# Replacements on a helical minibinder for a bacterial SRPBCC-domain protein

The surface covered by the binder is a shallow, mixed patch on the target. One side is a stretch of a long helix near the end of the chain, which offers greasy side chains interspersed with amides. Facing it are shorter helices near the start of the chain, rich in threonine and carrying acidic residues, and a small loop lies at the edge. The target is a ligand-binding SRPBCC domain-containing protein from Bacteria; this fold typically encloses a pocket for hydrophobic ligands.

Target sequence: MITLNLITIIKAPVQTVFDLSRNIDLHATTMQHTGEQAVAGTTTGLIGLNETVTWRARHFGLMLSLTTKITAMENPHQFTDEQVRGPFKRLHHVHRFEQTGGGGTRMIDEFQFESPCGWLGRLTDRLILKRYLTRLLQHRNEVIKNVAEQLVKLNALNPQT

Starting binder sequence, 73 residues: GLSKEDKAELITQAGIIKYLLNKGQFKEARKLYRKSRRHLLRKTSGEDREEVKKFFAKLRKQFVKIKKKFAAQ

In silico complex, binder last:
Amino acid sequence: MITLNLITIIKAPVQTVFDLSRNIDLHATTMQHTGEQAVAGTTTGLIGLNETVTWRARHFGLMLSLTTKITAMENPHQFTDEQVRGPFKRLHHVHRFEQTGGGGTRMIDEFQFESPCGWLGRLTDRLILKRYLTRLLQHRNEVIKNVAEQLVKLNALNPQT
Amino acid sequence: GLSKEDKAELITQAGIIKYLLNKGQFKEARKLYRKSRRHLLRKTSGEDREEVKKFFAKLRKQFVKIKKKFAAQ
């Protein structure tokens, strides 16, 4: 079992960051370089508790599918998604959102996975996969940060009721 | 190809547009789509401009799809 931990500081309200993190359309945008598409389940909008989504994307030259389910949700502070079907033996991702001073958010990702079935458990293969997934999550989080912070700026210039 | 900064801008604007669409704010989403497209086309040329055109054409299709699903709820 391999664990990835990321912390991202975002100058936006916790509710905004929470909703962006479960937005299926934004997730597809964050992973555009892989050609990722939501092909089944909740394919647009905000994914909720007990909902599933099937992603199809290219990784390492292969078209792979991953189905995850939201198994826990405490709006706006935490949600968990887990693999139901896909290339991992096990995948478990906890998203936490803590309010910071000044109206900001600390977004915390605890991503756990076990290597695909049939792998020898070679340390080099696990480290390569860990590094790849870390970069994907970092990119995802950077996009969420940029979108969230610009939304705050846009609302300040053009508030809506 | 497009610079790293221009790619990041495209992705961020697409994300904001989709967020606005999912909140039912279609007028603001359309306004941002037009503004962002005009800005990126103006500052690019040649192959980069064609890449921008293709990006916004794909985004327009997604715009219509998201709006249609929102209206069906």

On the target, the long helix contributed V143, N146, V147, Q150, L151 and L154. The opposite side contributed T16, D19, L20, D25, L26, T29, T30 and Q32, with N23 and T42 to L46 in loops. The starting binder met this surface mainly through its first helix: I11, T12 and I16 lay against the long helix, Y19 bridged to L20, and K18, N22 and K23 faced the acidic side. I66 and K69, on the third helix, covered D25 and the loop threonines. All structures and all judgements of binding given here were computed from modelled interfaces; none was measured.

The starting design was the first current lead, and each step below was compared with the lead of that moment.

1. The first step combined I11A, Q13N and I66V. In the starting binder, I11 packed on the target's V143, Q13 hydrogen-bonded to Q150, and I66 packed on D25. With these replacements, the binder's engagement with the target was predicted to be impaired, and the starting design remained the lead. A11 made only slight contact with T29 and V147, N13 reached nothing steadily, and V66 just grazed T44; the bond from K69 to T43 also disappeared. The shorter side chains probably left contacts unfilled, but the three effects could not be separated.

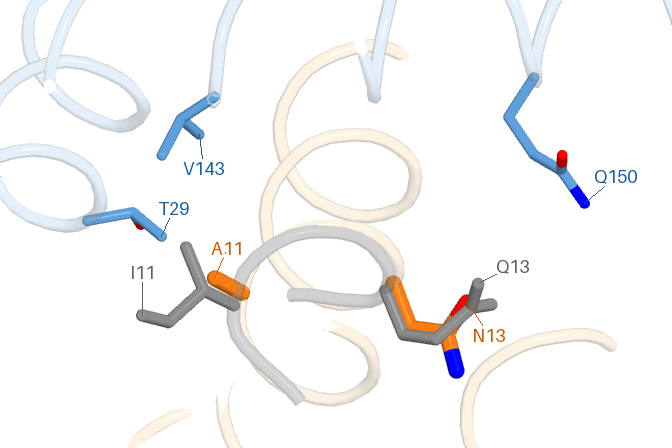
Close-up of I11A and Q13N, with the old side chains in gray, the new ones in orange and the target's T29, V143 and Q150 in blue. Dashes in these pictures mark polar contacts in a single prediction; the text follows the consensus of the predictions, so the two can differ.

2. The second step combined T12W, Y19L and E28N. T12 had packed on the target's N146, V147 and Q150, and Y19 on L20 and L151, while E28 on the second helix had only brushed Q160. Together the replacements were predicted to compromise affinity for the target severely, so the lead did not change. The binder settled in a different pose, in which W12 packed on T16, D19 and L151 and hydrogen-bonded to D19, L19 packed on Q150, L151 and L154, and N28 held no steady contact. Tryptophan is far bulkier than threonine and may not have fitted the original arrangement, though the step did not isolate it.

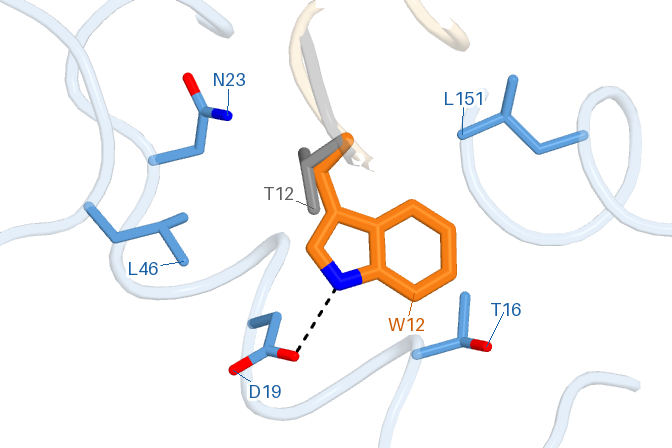
Close-up of T12W, with the old binder laid onto the new pose and the target's T16, D19, N23, L46 and L151 shown.

3. The third step combined K18R, E28Q and F55V. K18 had packed on the target's D25 and hydrogen-bonded to T29; E28 and F55 had made only marginal contact, with Q160 and Q32 respectively. Following these replacements, the binder was expected to bind the target much more weakly, and the starting design was kept. R18 reproduced the contacts of K18, and Q28 now packed on Q160, but V55 lost its touch on Q32, and the contacts of I66 with D25 and K69 with T43 vanished. The loss of the large aromatic ring at 55 may have contributed; the contacts at 18 gave no explanation.

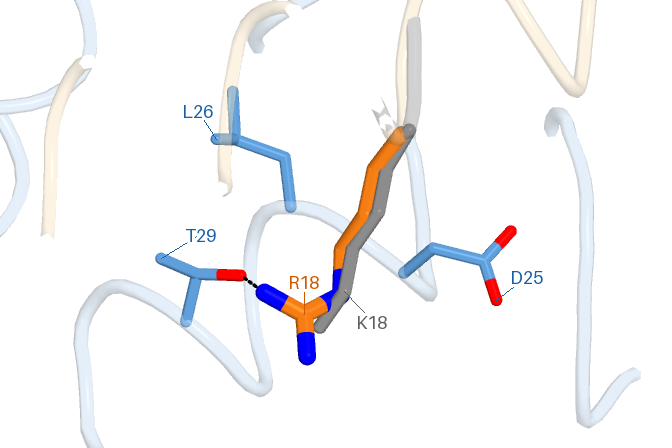
Close-up of K18R with the target's D25, L26 and T29.

4. The fourth step was a single replacement, I11F, at the position where isoleucine packed on the target's V143. Under I11F, predicted affinity for the target held roughly steady, and the lead was retained. F11 packed on T29, H139 and V143. Elsewhere, the K18 side chain gained a hydrogen bond to the backbone of D25 and K58 packed on Q32, while Y19 lost L20. The larger aromatic side chain probably gained surface at one end of the interface while contact was lost at the other.

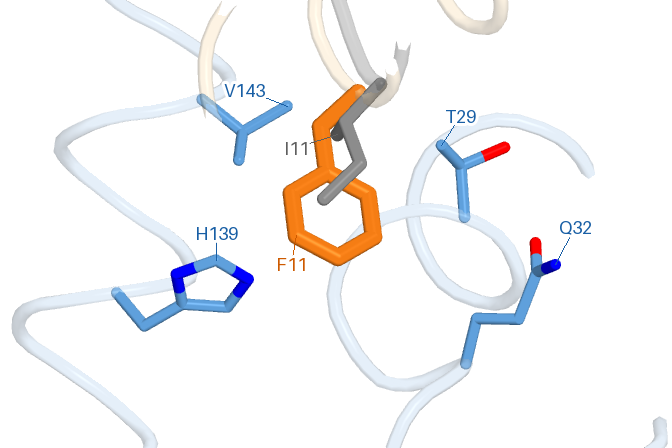
Close-up of I11F with the target's T29, Q32, H139 and V143.

5. The fifth step joined Q13L to K58R. Q13 hydrogen-bonded to the target's Q150, and K58, on the third helix, lightly touched Q32. Carrying both replacements, the binder was expected to attach to the target less firmly, and neither was carried forward. L13 found no steady partner, whereas R58 touched Q32 as lightly as the lysine had. Leucine cannot form the side-chain hydrogen bond that glutamine made, which is the likelier source of the predicted loss, although the pair was not separated.

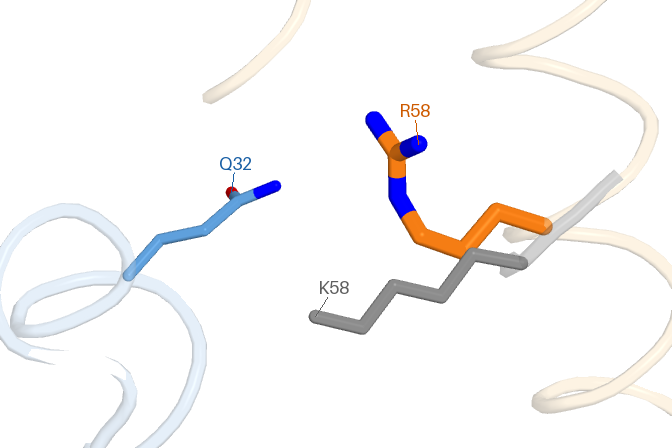
Close-up of K58R with the target's Q32.

6. The sixth step tested Q13Y alone, again at the residue hydrogen-bonded to the target's Q150. Predicted affinity class for Q13Y: compromised. The lead therefore kept its glutamine. Y13 had no steady contact with the target. Tyrosine is polar at its tip, but it is also much bulkier than glutamine, and it probably could not take over the bond to Q150.

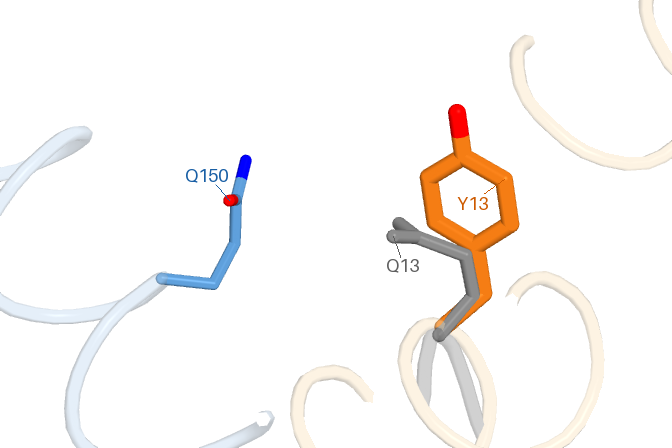
Close-up of Q13Y with the target's Q150.

7. The seventh step was K69L, on the third helix, where lysine hydrogen-bonded to the target's T43 and packed on T44. With leucine in place, the binder's engagement with the target was predicted to be largely preserved, and the lead stayed as it was. L69 still packed on T44 but no longer bonded to T43. Packing by a side chain of similar reach probably made up for the missing bond, which suggests that the bond contributed little here.

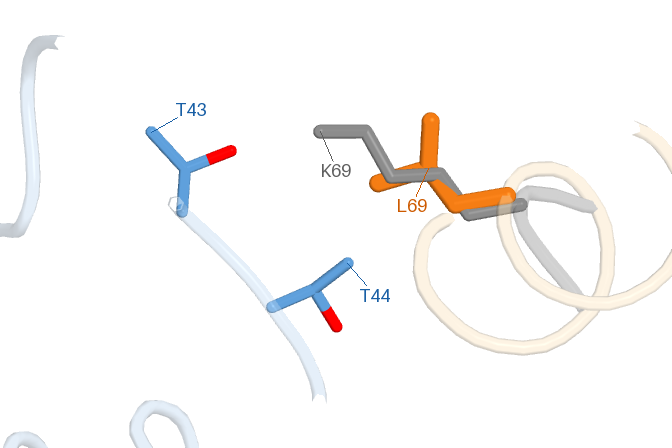
Close-up of K69L with the target's T43 and T44.

8. The eighth step returned to position 11 with I11E, exchanging a greasy side chain packed on the target's V143 for a charged one. The I11E replacement was predicted to boost affinity for the target, and the design carrying it became the current lead. E11 kept its packing on V143 and added a hydrogen bond to H139, while the K18 side chain gained one to the backbone of D25. The likely reason is that glutamate offered a polar partner to the histidine without giving up contact with the valine.

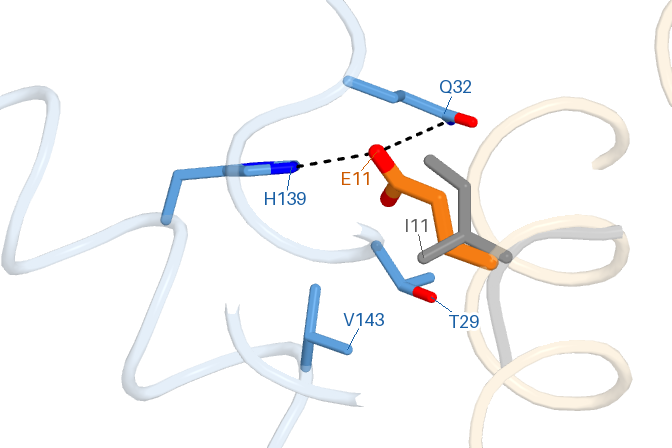
Close-up of I11E with the target's T29, Q32, H139 and V143.

9. The ninth step combined E11L, I16V and F55H on the new lead. E11 bonded to the target's H139 and packed on V143, I16 packed on V147 and Q150, and F55 packed on Q32. Following these replacements, the binder was predicted to bind the target about as strongly as before, and E11, I16 and F55 stayed in the lead. L11 packed on Q32 instead, V16 packed on V147, Q150 and L151, and H55 only skimmed Q32. The retained greasy contact at 16 may have offset losses at 11 and 55, but the combination hides the individual effects.

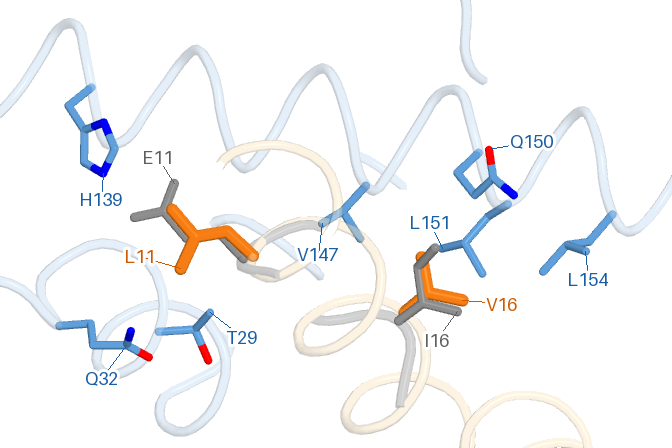
Close-up of I16V and E11L with the target's T29, Q32, H139, V147, Q150, L151 and L154.

10. The tenth step combined T12L, I16L and N22F. In the lead, T12 packed on the target's N146, V147 and Q150, I16 on V147 and Q150, and N22 hydrogen-bonded to N23 and D25. Under the three replacements, predicted affinity for the target went down sharply, and none was kept. L12 held N146 and V147, L16 packed on V147, Q150 and L151, and F22 packed on D25 and G45; the bond from Q13 to Q150 was lost. Greasy side chains had displaced polar contacts, a probable cause, though the step cannot say which replacement mattered most.

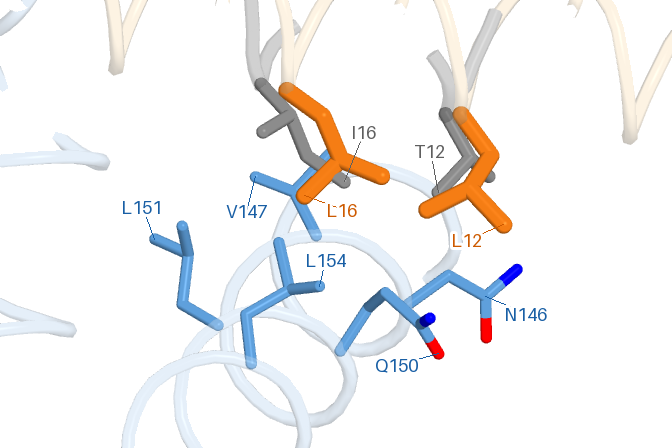
Close-up of I16L and T12L with the target's N146, V147, Q150, L151 and L154.

11. The eleventh step combined Y19F, N22P and F55I. Y19 packed on the target's L151, N22 hydrogen-bonded to N23 and D25, and F55 packed on Q32. Carrying these, the binder was expected to attach to the target far less firmly, and the lead was unchanged. F19 packed on T16, L20 and L151, yet P22 merely grazed N23 and G45, and I55 had no steady contact. E11 gained T29, the K18 backbone bonded to N23, and K23 formed a salt bridge with D19. Proline is poorly tolerated within helices and cannot replace asparagine's side-chain bonds, so it is a plausible but unproven culprit.

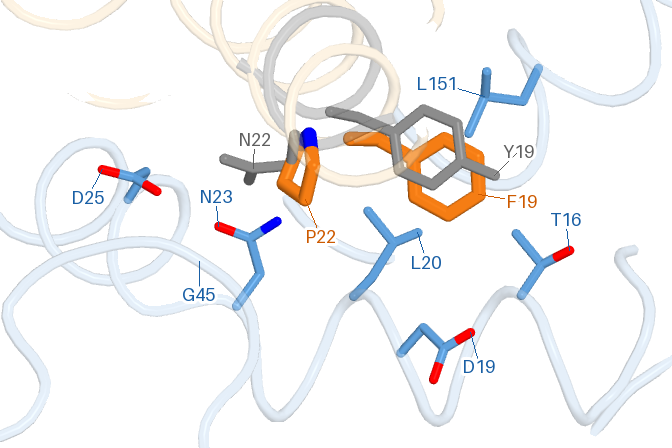
Close-up of Y19F and N22P with the target's T16, D19, L20, N23, D25, G45 and L151.

12. The twelfth step paired Q13V with K69Q. Q13 hydrogen-bonded to the target's Q150, and K69 packed on T44. Predicted affinity class for the pair: severely compromised. Both original residues were retained. V13 made no steady contact, while Q69 packed on T44 and also hydrogen-bonded to it. Valine's inability to replace the bond to Q150 probably contributed, but the size of the predicted drop is not explained by the contacts.

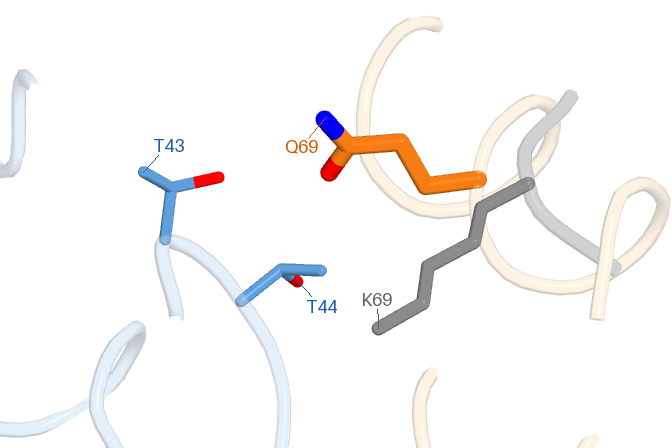
Close-up of K69Q with the target's T43 and T44.

13. The thirteenth step was L20Y, at a first-helix position with no steady contact with the target. With tyrosine there, the binder's engagement with the target was predicted to be essentially preserved, and leucine stayed in the lead. Y20 only brushed the target's L154. So slight a touch would be expected to add little.

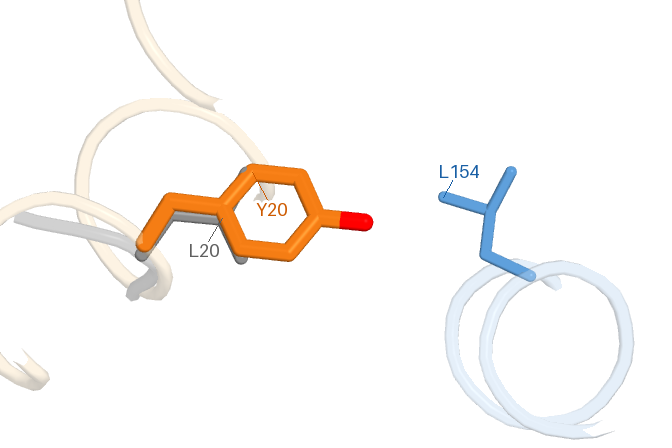
Close-up of L20Y with the target's L154.

14. The fourteenth step was K23E. This lysine had formed a salt bridge with the target's D19 in the starting design, but it held no steady contact in the current lead. The K23E replacement was predicted to compromise affinity for the target, and the lysine was kept. E23 made no steady contact either, so the contacts themselves do not account for the result. The likely reason is charge: a positive side chain near an acidic one had become negative.

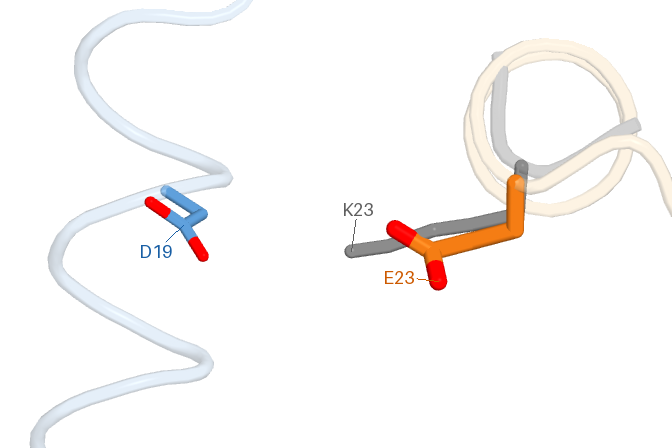
Close-up of K23E with the target's D19.

15. The fifteenth step paired K18Y with Q62D. K18 packed on the target's D25 and hydrogen-bonded to its backbone and to T29, whereas Q62, on the third helix, had no steady contact. Following both replacements, the binder was predicted to bind the target more strongly, and the pair was carried forward in a new lead. Y18 packed on D25 without the former bonds, and D62 placed a like charge close to D25. E11 and F55 now also packed on T29, and N22 exchanged its bond to D25 for packing on L46. The wider packing, including that of an aromatic ring at 18, may explain the gain; the like charge would not be expected to help.

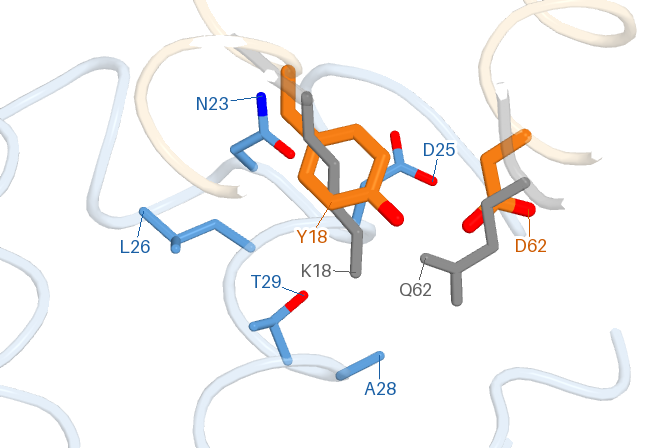
Close-up of K18Y and Q62D with the target's N23, D25, L26, A28 and T29.

16. The sixteenth step isolated I16V. In the current lead, I16 packed on the target's V147, Q150, L151 and L154. Under I16V, predicted affinity for the target held about steady, and isoleucine remained. V16 packed on V147, Q150 and L151 but no longer reached L154. Valine is shorter but equally greasy, which probably preserved most of the contact.

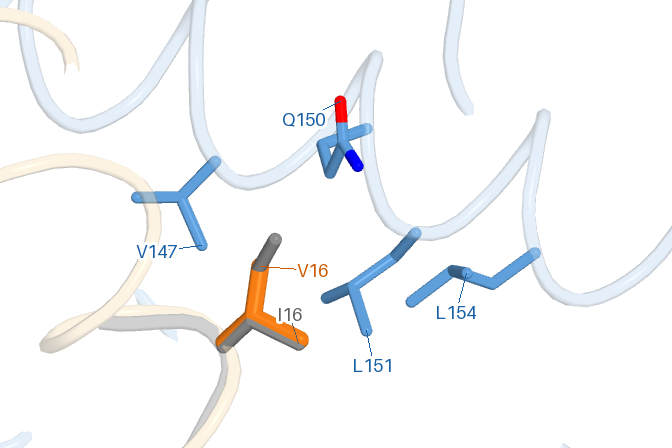
Close-up of I16V with the target's V147, Q150, L151 and L154.

17. The seventeenth step combined A14E with F55Y. A14 had only a faint contact with the target's T29, while F55 packed on T29 and Q32. Carrying both, the binder was expected to attach to the target less firmly, and the lead kept A14 and F55. E14 packed on T29, but Y55 retained only Q32, and N22 lost L46. The added contact at 14 apparently did not compensate for those losses, though the two replacements were not tested apart.

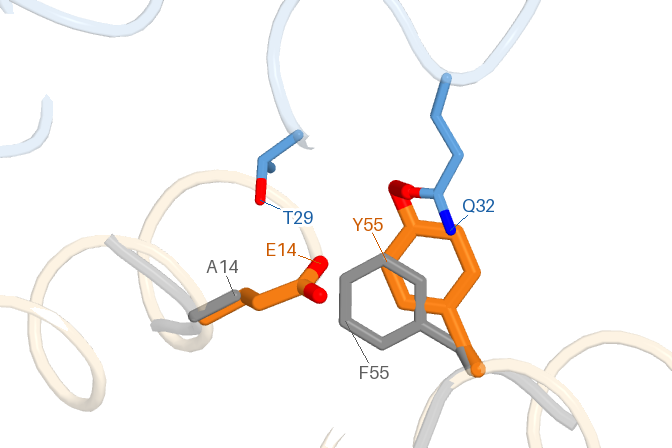
Close-up of F55Y and A14E with the target's T29 and Q32.

18. The eighteenth step was A8G, near the start of the first helix, where alanine had no steady contact with the target. Predicted affinity class for A8G: essentially unaltered. Alanine was kept. G8 likewise touched nothing steadily, consistent with a position outside the interface.

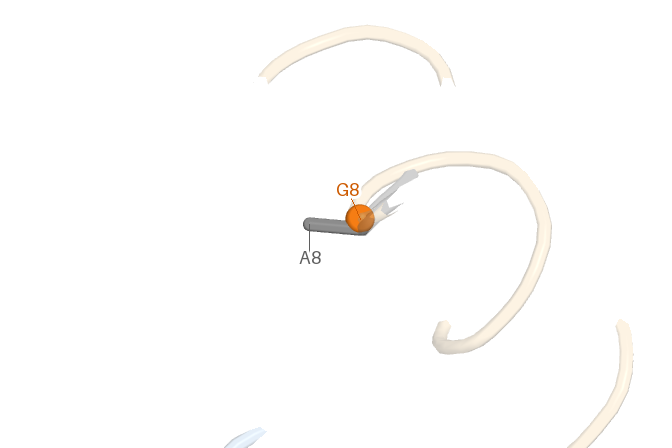
Close-up of A8G, where no target residue is close enough to be drawn.

19. The nineteenth step combined E11I, I16V and L21A. E11 packed on the target's T29 and V143 and hydrogen-bonded to H139, I16 packed on V147, Q150, L151 and L154, and L21 had no steady contact. With all three in place, the binder's engagement with the target was predicted to be enhanced, and they were carried into a new lead. I11 kept T29 and V143, V16 kept Q150 and L151, and A21 remained without contact. Y18 gained packing on L26 and a hydrogen bond to T29, and K23 formed a salt bridge with D19. These gains around 18 and 23 probably outweighed the lost bond to H139, but which replacement brought them about is unresolved.

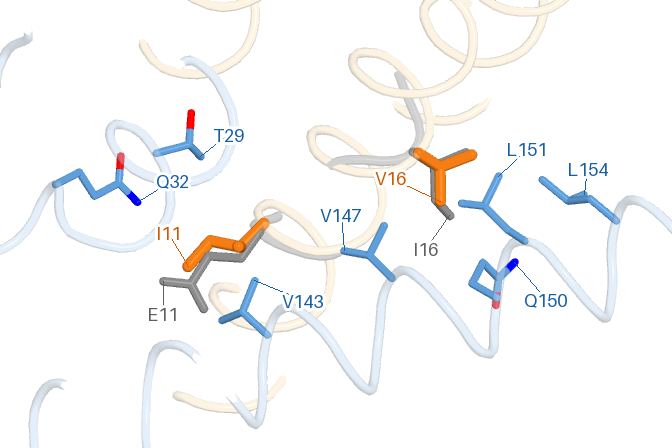
Close-up of E11I and I16V with the target's T29, Q32, V143, V147, Q150, L151 and L154.

The nineteenth step thus gave the best design overall, predicted to bind far more strongly than the starting one. It differs from the start by I16V, K18Y, L21A and Q62D; position 11 had returned to isoleucine.

Final binder sequence: GLSKEDKAELITQAGVIYYLANKGQFKEARKLYRKSRRHLLRKTSGEDREEVKKFFAKLRKDFVKIKKKFAAQ

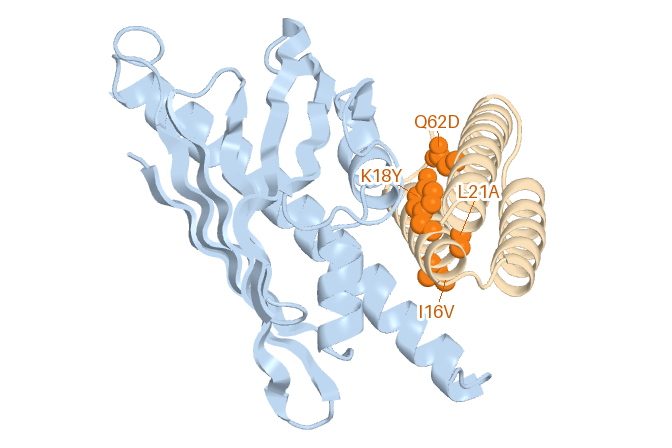
The whole final complex, with the target in pale blue, the binder in pale orange and the side chains that differ from the start as orange spheres.

Taken together, the predictions favor a binder whose first helix lies between the target's long helix and its acidic, threonine-rich side. At 11, a side chain able to pack on V143 is favored. Isoleucine and phenylalanine served about equally in the starting design and glutamate did better there, yet isoleucine returned in the best design, so the choice depends on its surroundings. Alanine appeared only in a weaker combination.

Position 12 is best left as threonine, since tryptophan and leucine both occurred in much weaker combinations. Position 13 favors glutamine: tyrosine was predicted to be worse on its own, and asparagine, leucine and valine all appeared in losing combinations. Even so, the bond from Q13 to Q150 is not among the contacts of the final model. At 16, a compact greasy residue is wanted, and valine can stand in for isoleucine.

Facing D25 and T29, tyrosine at 18 is favored, although it was introduced together with Q62D, whose own value is doubtful. Y19 packs on T16, L20 and L151 and is worth keeping, as leucine and phenylalanine were seen only in much weaker combinations. The same caution applies to asparagine at 22, where phenylalanine and proline fared likewise. Position 23 should stay positive opposite D19, because the charge reversal was predicted to be harmful by itself.

On the third helix, phenylalanine at 55 suits T29 and Q32. Histidine was tolerated in one combination, while valine, isoleucine and tyrosine accompanied losses. I66 covers D25, and 69 needs a side chain long enough to pack on T44, for which lysine and leucine appeared similar. The main things to avoid are negative charge near D19, bulk or grease in place of the polar residues at 12, 13 and 22, and trust in any single contact as a guide to the predicted outcome.